# Fitting a minibinder to chorismate mutase/prephenate dehydratase

A tyrosine sits on a helix of the target, at a site that combines hydrophobic side chains, acidic groups and stretches of strand. The target is the bifunctional chorismate mutase/prephenate dehydratase of Enterobacteriaceae, and the design is a 94-residue helical minibinder. Every structure and outcome here is computed, and none is confirmed by experiment.

Target sequence: MLTQQALLQQHLNNTHPHSARIAFLGPKGSYSHLAARQYAARHFEQFIESGCAKFADIFHQVETGQADYAVVPIENTSSGAINDVYDLLQHTSLSIVGEMTVTIDHCILVSGATDLNTIETVYSHPQPFQQCSKFLSRYPHWKIDYTESTSAAMEKVAQANSPRVAALGSEAGGTLHGLQVLERIAANQTQNITRFLVLARKAINVSDQVPAKPLC

Starting binder: DDDDNKITNPPLLVQDIVRLVRELKAAEGDEREVRRLIRRLVRRHARPVLLFYSAVRPVLEQLLKRNGFSRRDRERLLRAFDEQAREVDEELRQ

Predicted structure:
Amino acid sequence: MLTQQALLQQHLNNTHPHSARIAFLGPKGSYSHLAARQYAARHFEQFIESGCAKFADIFHQVETGQADYAVVPIENTSSGAINDVYDLLQHTSLSIVGEMTVTIDHCILVSGATDLNTIETVYSHPQPFQQCSKFLSRYPHWKIDYTESTSAAMEKVAQANSPRVAALGSEAGGTLHGLQVLERIAANQTQNITRFLVLARKAINVSDQVPAKPLC
Amino acid sequence: DDDDNKITNPPLLVQDIVRLVRELKAAEGDEREVRRLIRRLVRRHARPVLLFYSAVRPVLEQLLKRNGFSRRDRERLLRAFDEQAREVDEELRQ
Repeated sequence: MLTQQALLQQHLNNTHPHSARIAFLGPKGSYSHLAARQYAARHFEQFIESGCAKFADIFHQVETGQADYAVVPIENTSSGAINDVYDLLQHTSLSIVGEMTVTIDHCILVSGATDLNTIETVYSHPQPFQQCSKFLSRYPHWKIDYTESTSAAMEKVAQANSPRVAALGSEAGGTLHGLQVLERIAANQTQNITRFLVLARKAINVSDQVPAKPLC
Repeated sequence: DDDDNKITNPPLLVQDIVRLVRELKAAEGDEREVRRLIRRLVRRHARPVLLFYSAVRPVLEQLLKRNGFSRRDRERLLRAFDEQAREVDEELRQ
């Protein structure tokens, strides 16, 4: 059951047909956040972002009307299907109303003017380090320091504001954290892509009845 | 105001894919029934299947895999799905 304040906010948001509440996984600059922004910018004049900690929260927010759209990943080229999402899909009342892909890119991200020889420490989640190990082997003097997410690494670098530290992550995530691209990295493998579904309470409204002739 | 009534909605695409995969398991060995079941889903949900083909196809494949269909069987079933989608796309463009 929604709180009275949540019900009022939902009512106010629903009075503007151009405003959309978009739920997605993770913090500012996550790939889900980037996917949600890209979809929303394409389809809505105004939107409200709702970052969630768990996939179940995303589905719950949309199913209960706290949000209008869910943007969730279903597969990634290096990790395969997203099992937690498929578990939720089996029982959801939501409809597929869109899809999109986001390319996973790798950049050395810095807070200001510097160069690769000045960097001493690089922060990131373990996965980008694994995917860029060939490039990183050129800089054996860099200290590799793990963070819980690429977003956490970017925030740490932005706060440190030092020419000696960098983050490894996406250009778009870096831009949202006020960072600059120092170097774009060719990953060990070809492009890494994540596919997202966009889900909503209402199906796309078109007659589902096909004419008497067999059609899709 | 009045109490919310329980609303029974028609099958949504995701729920209908889940149902299809179960039905395909039961219909193993009956190629006519398999073809009929796939055709029914594609035609029932023509617009979202065609508009979001790049997402619907991986969802179907993954649900088939999670329900024990071999790689060979998944490939065959997905070809049948692709054929139905192309047929309907062609017919709607005419």

Each trial makes changes to the incumbent, the best binder so far.

## Trial 1

Q: What do p.Ser54Gly and p.Pro58Thr do in the binder's fourth helix?

A: They are predicted to strengthen binding greatly, and both are kept. Gly54 loses serine's backbone hydrogen bond to target Arg195, while Thr58 retains proline's contact with target Glu75 and adds Ile74. The binder shifts, and its Gln15 gains hydrogen bonds to the target backbone at Leu89 and Gln90. Removing proline may relax the helix, though neither change is tested alone.

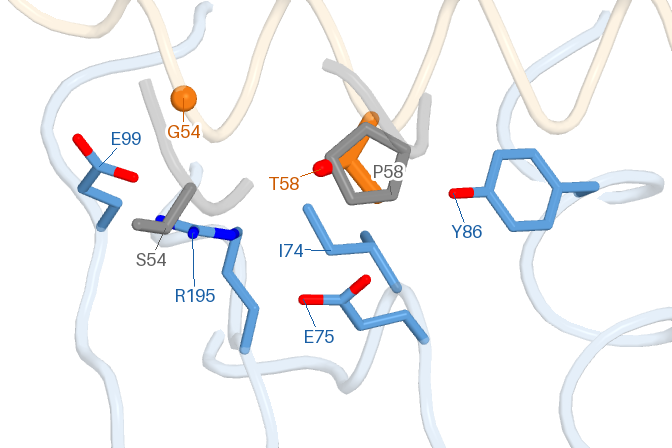
The changes p.Ser54Gly and p.Pro58Thr, old side chains gray and new ones orange, with target Ile74, Glu75 and Arg195 in blue. These views use one predicted model apiece and draw its polar contacts as dashes; the description keeps to bonds found in a majority of the models.

## Trial 2

Q: How do p.Phe52Ala, in a loop, and p.Ala55Gly, in the fourth helix, fare?

A: Predicted binding is weaker. Phe52 lies against target Ile96, Val97 and Gly98, whereas Ala52, in a shifted pose, meets Gly98 and Glu99. Gly55 keeps the backbone hydrogen bond to target Glu99 but loses alanine's packing there. Glycine may also loosen the helix.

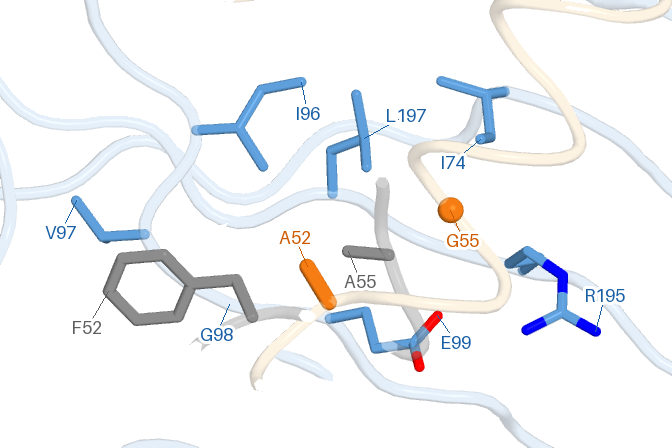
The changes p.Phe52Ala and p.Ala55Gly beside target Ile96 through Glu99.

## Trial 3

Q: What about p.Leu51Gln, ending the third helix, with p.Phe52Ile?

A: The pair scores below the incumbent. Leu51 rests on target Val206, but polar Gln51 only grazes Glu99. Ile52 trades target Val97 for Glu99. Reduced hydrophobic contact is a plausible cost.

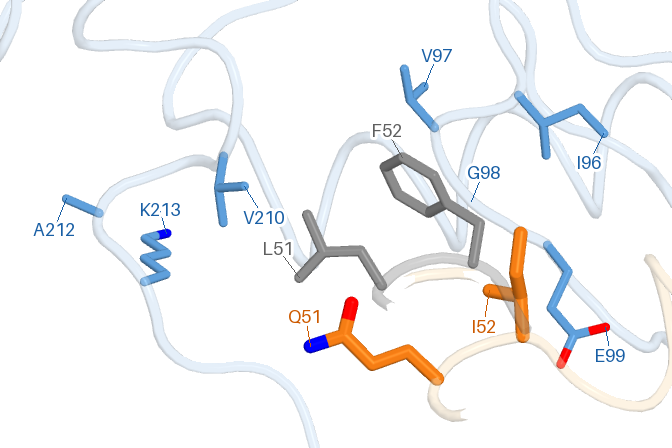
The changes p.Leu51Gln and p.Phe52Ile with target Ile96, Val97 and Glu99.

## Trial 4

Q: What follows from p.Leu51Ile and, in the fifth helix, p.Arg86Leu?

A: They are expected to hurt. Ile51 meets target Gln4 instead of Val206, and binder position 86 loses its faint contact with target Leu215. The pose moves, and binder Gln15 loses its hydrogen bonds to target Leu89 and Gln90, which may explain the decline.

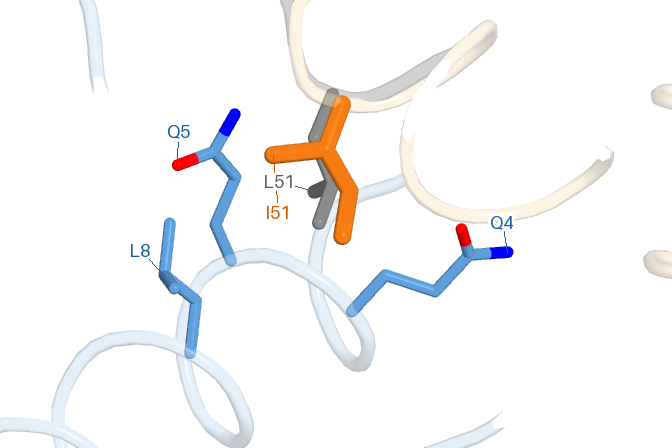
The change p.Leu51Ile near target Gln4, Gln5 and Leu8, with the old binder overlaid on the new pose.

## Trial 5

Q: How does the fourth helix take p.Tyr53Arg and p.Ala55Leu?

A: Predicted binding is much weaker. Arg53 loses tyrosine's contact with target Leu215. Leu55 reaches target Ile74 and Leu197 but gives up the backbone hydrogen bond to Glu99, and binder Gln15 loses its bonds to the target backbone. Extra bulk at 55 may lever the binder out of position.

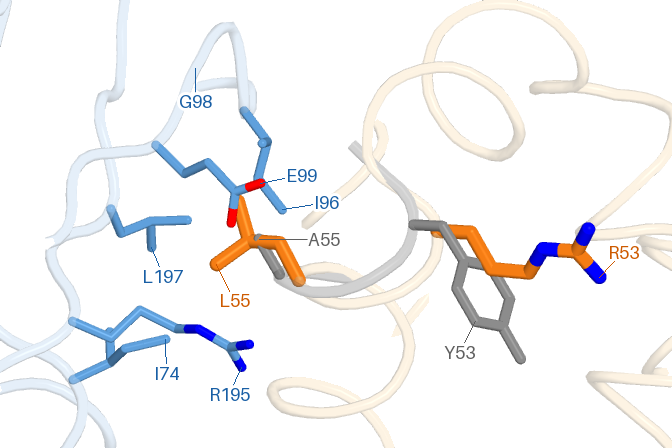
The changes p.Tyr53Arg and p.Ala55Leu near target Ile74, Glu99 and Leu197, with the old binder overlaid on the new pose.

## Trial 6

Q: What happens with p.Val14Glu and p.Val18Leu in the first helix?

A: The design scores far below the incumbent. Val14 had nestled against target Leu89 and Ile96, and Val18 against Gln90. The variant cannot be placed reliably, so its contacts are unknown. Burying a charge against hydrophobic side chains is a likely problem.

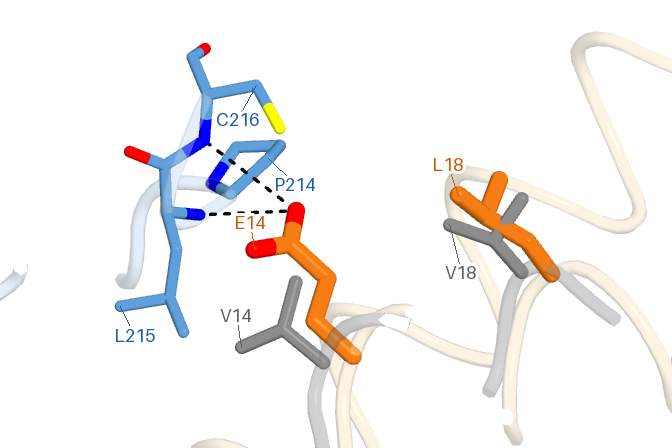
The changes p.Val14Glu and p.Val18Leu near target Pro214, Leu215 and Cys216, with the old binder overlaid on the uncertain new pose.

## Trial 7

Q: What do p.Ala55Lys and p.Thr58Glu bring to the fourth helix?

A: They are predicted to weaken binding sharply, and no dependable pose emerges. In the incumbent, Ala55 sits against target Glu99, and Thr58 against Ile74 and Glu75. Lysine may be too long, and the new glutamate may repel target Glu75.

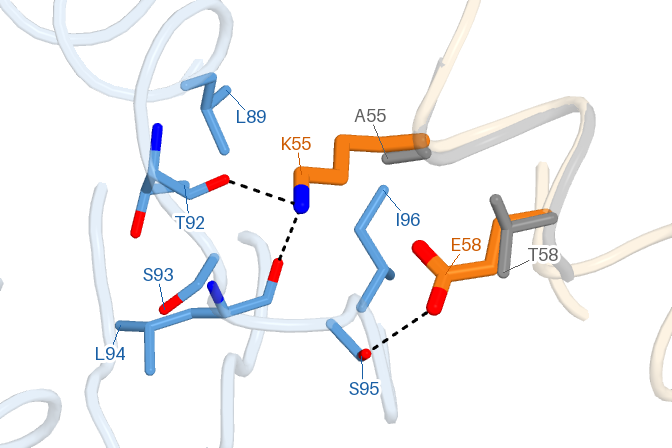
The changes p.Ala55Lys and p.Thr58Glu near target Leu89, Leu94 and Ile96, with the old binder overlaid on the uncertain new pose.

## Trial 8

Q: How do the loop changes p.Leu13Arg and p.Phe52Ala combine?

A: Predicted binding is stronger, and this becomes the incumbent. Both positions release target Ile96: Arg13 brushes Leu94 and Ser95, while Ala52 meets Gly98 and Glu99. As the binder shifts, its Leu12 and Val14 form backbone-to-backbone hydrogen bonds with target Ile96 and Leu94, and its Gly54 backbone bonds to target Glu99. The strand-like pairing may outweigh losses such as binder Gln15's bond to target Leu89. Since p.Phe52Ala also appears in trial 2, the accompanying change evidently matters.

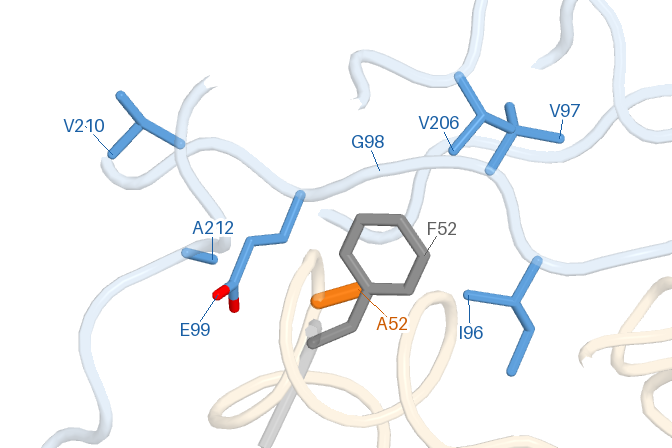
The change p.Phe52Ala beside target Ile96 through Glu99.

## Trial 9

Q: What comes of p.Val14Leu with p.Arg66Met in the fourth helix?

A: Predicted binding is about the same, so the incumbent stays. Leu14 preserves valine's packing and backbone bond. Met66 still leans on target Tyr86 but loses the salt bridge to Asp87. New contacts from binder Val18 and Leu63 to target Gln90 may compensate.

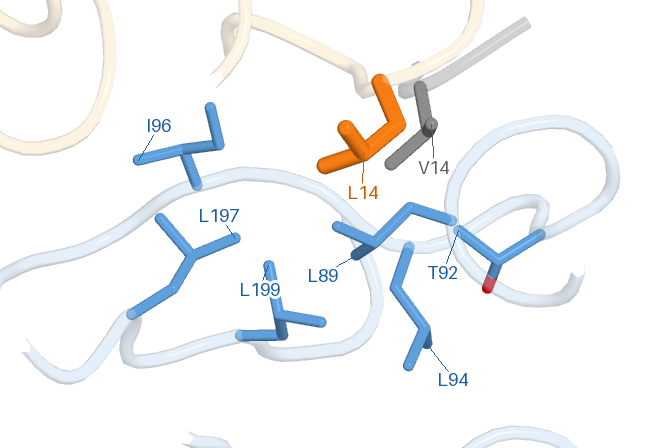
The change p.Val14Leu among target Leu89, Thr92, Leu94 and Ile96.

## Trial 10

Q: Where do p.Leu12Met and p.Leu51Phe leave the design?

A: It scores level with the incumbent, and neither is kept. Met12 retains the bond to target Ile96, which needs only backbone atoms. Phe51 adds target Val97 and Gly98 to the Val206 contact, without evident benefit.

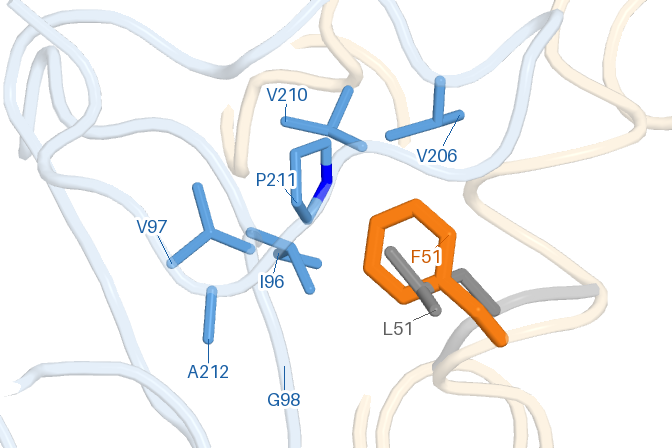
The change p.Leu51Phe with target Val97, Gly98 and Val206.

## Trial 11

Q: What is the effect of p.Ile17Val, in the first helix, with p.Ala55Met?

A: The pair is predicted to weaken binding. Binder position 17 skims target Ile96 either way. Met55 adds target Ile74, Arg195 and Leu197, but the binder shifts: its Gly54 bonds to Arg195 instead of Glu99, and its Thr58 stops packing against Glu75. Again, bulk at 55 seems to displace its neighbours.

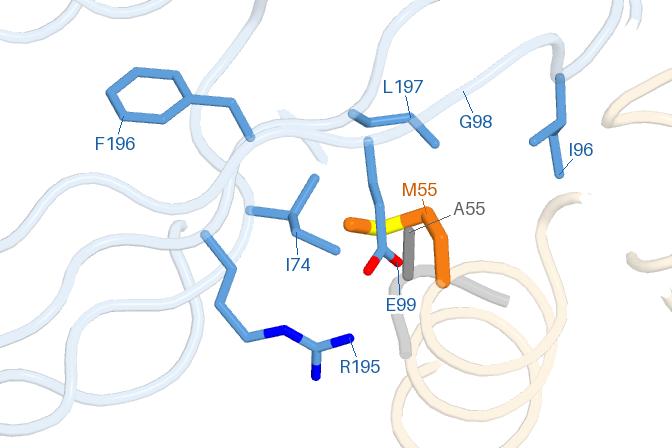
The change p.Ala55Met among target Ile74, Glu99, Arg195 and Leu197.

## Trial 12

Q: How do the acidic changes p.Asn5Asp and p.Leu51Glu fare?

A: Predicted binding hardly moves, and the incumbent stands. Binder loop position 5 has no lasting target contact before or after. Glu51 leaves target Val206 and only grazes Val97 and Glu99, suggesting that this incumbent can spare leucine's packing.

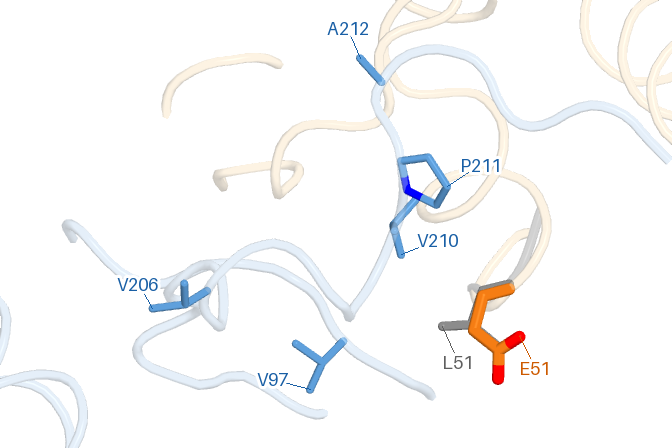
The change p.Leu51Glu near target Val97 and Val206.

## Trial 13

Q: What if p.Leu12Met comes with p.Gln15Thr?

A: The result is a predicted tie, and neither is adopted. Met12 again holds the backbone bond to target Ile96. The shorter Thr15 gives up hydrogen bonds to the target backbone at Gln90 and Thr92 and rests on His91, perhaps an even trade.

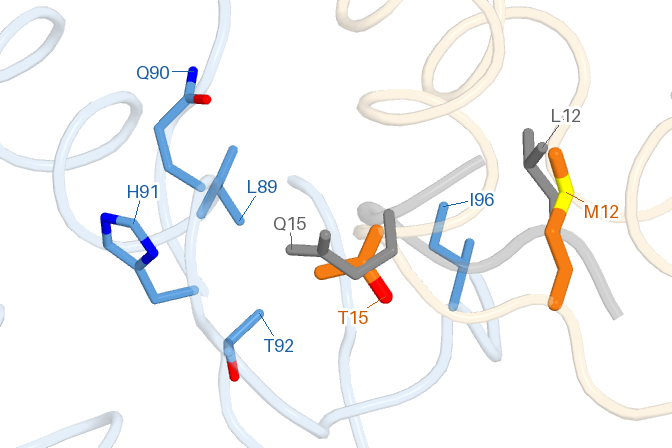
The changes p.Leu12Met and p.Gln15Thr with target Gln90, His91, Thr92 and Ile96.

## Trial 14

Q: What do p.Tyr53Val and p.Val56Met do in the fourth helix?

A: They are expected neither to help nor to hurt, and are left behind. Val53 keeps the backbone bond to target Glu99. Met56 loses valine's contact with target Ile96, but binder Leu12 now packs there, possibly filling in.

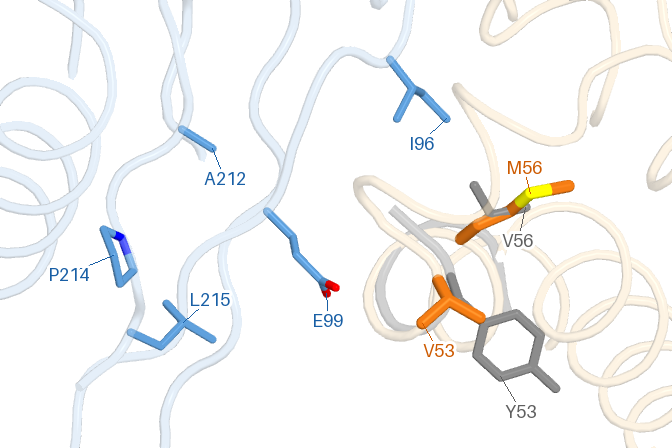
The changes p.Tyr53Val and p.Val56Met near target Ile96, Glu99 and Leu215.

## Trial 15

Q: And p.Tyr53His with p.Gln62Glu, in the same helix?

A: Predicted binding is similar, so the incumbent remains. The pose shifts, and His53 has only a glancing contact with target Glu99 in place of the backbone bond. Glu62, shaped much like glutamine, still lies against target Ala81 and Tyr86.

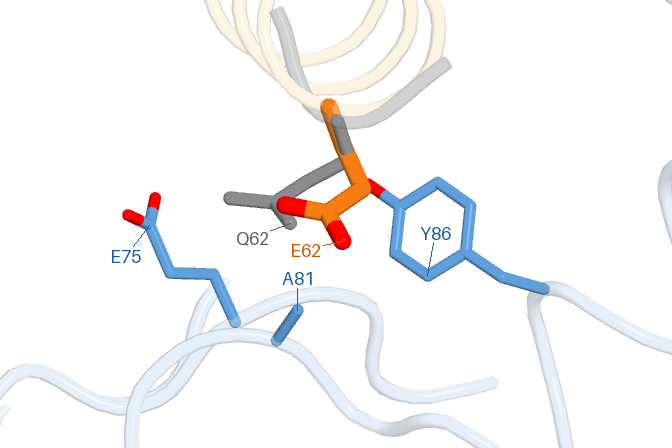
The change p.Gln62Glu with target Glu75, Ala81 and Tyr86.

## Trial 16

Q: How does the design respond to p.Arg13Ser and p.Tyr53Phe?

A: It scores on a par with the incumbent, which stays. Ser13 brushes target Leu94 and Ser95 as arginine does, so positive charge seems unnecessary there. Phe53 loses the backbone bond to target Glu99 at no apparent cost.

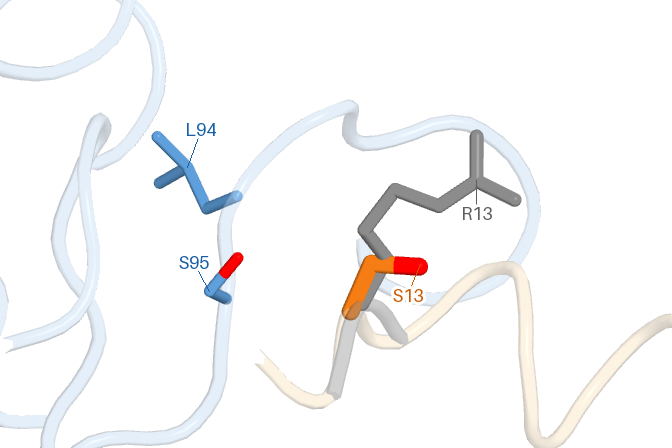
The change p.Arg13Ser beside target Leu94 and Ser95.

## Trial 17

Q: What results from p.Ala52Asn and p.Tyr53Met?

A: Predicted binding is essentially unchanged, and neither is kept. Asn52 touches target Ile96 and hydrogen-bonds to the Gly98 backbone. Meanwhile, binder Met53 loses the bond to target Glu99, and binder Val56 leaves target Ile96. The gains and losses may cancel.

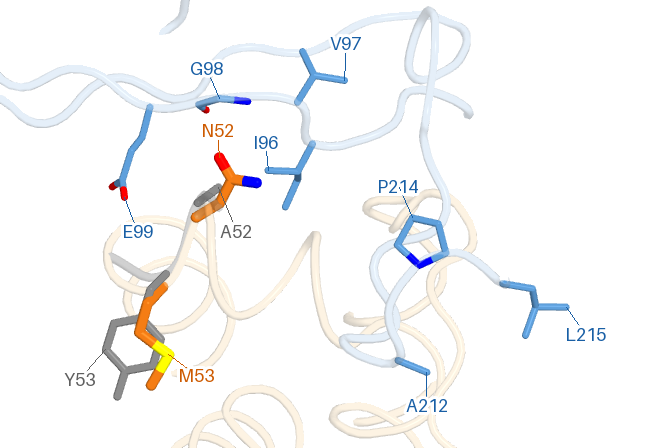
The changes p.Ala52Asn and p.Tyr53Met with target Ile96, Gly98 and Glu99.

## What this target wants

The best design comes from trial 8 and carries p.Leu13Arg, p.Phe52Ala, p.Ser54Gly and p.Pro58Thr. Its interface is confidently modelled, and its predicted binding is much stronger than the starting binder's.

Final binder: DDDDNKITNPPLRVQDIVRLVRELKAAEGDEREVRRLIRRLVRRHARPVLLAYGAVRTVLEQLLKRNGFSRRDRERLLRAFDEQAREVDEELRQ

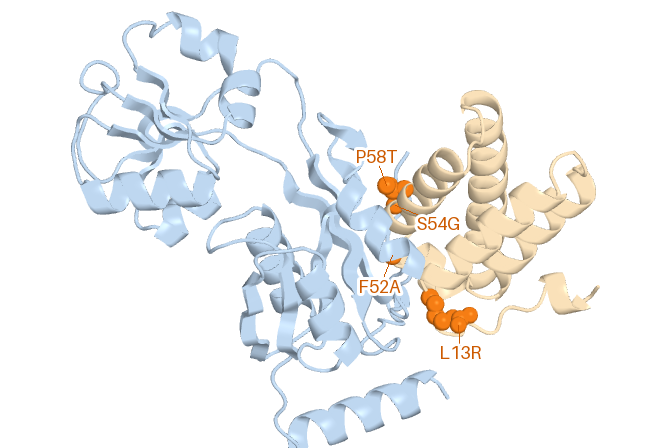
The final complex, with the target pale blue, the binder pale orange and side chains that differ from the start as orange spheres.

The predictions favor a binder that pairs its backbone at positions 12 and 14 with target Ile96 and Leu94, and sets a hydrophobic valine or leucine at 14 against target Leu89 and Ile96. They also favor small residues around the start of the fourth helix, where binder Gly54 and Ala55 offer their backbones to target Glu99. Further along, binder Thr58 packs against target Ile74 and hydrogen-bonds to Glu75, while binder Val59 and the longer side chains at 62 and 66 cover target Tyr86.

In the final design, binder positions 51 and 53 accept varied side chains, and 52 accepts alanine or asparagine. Because changes come in pairs, individual blame remains an inference, but the predictions argue against glutamate at 14 or 58 and against replacing Ala55 with glycine or a bulky residue, even one that touches more of the target.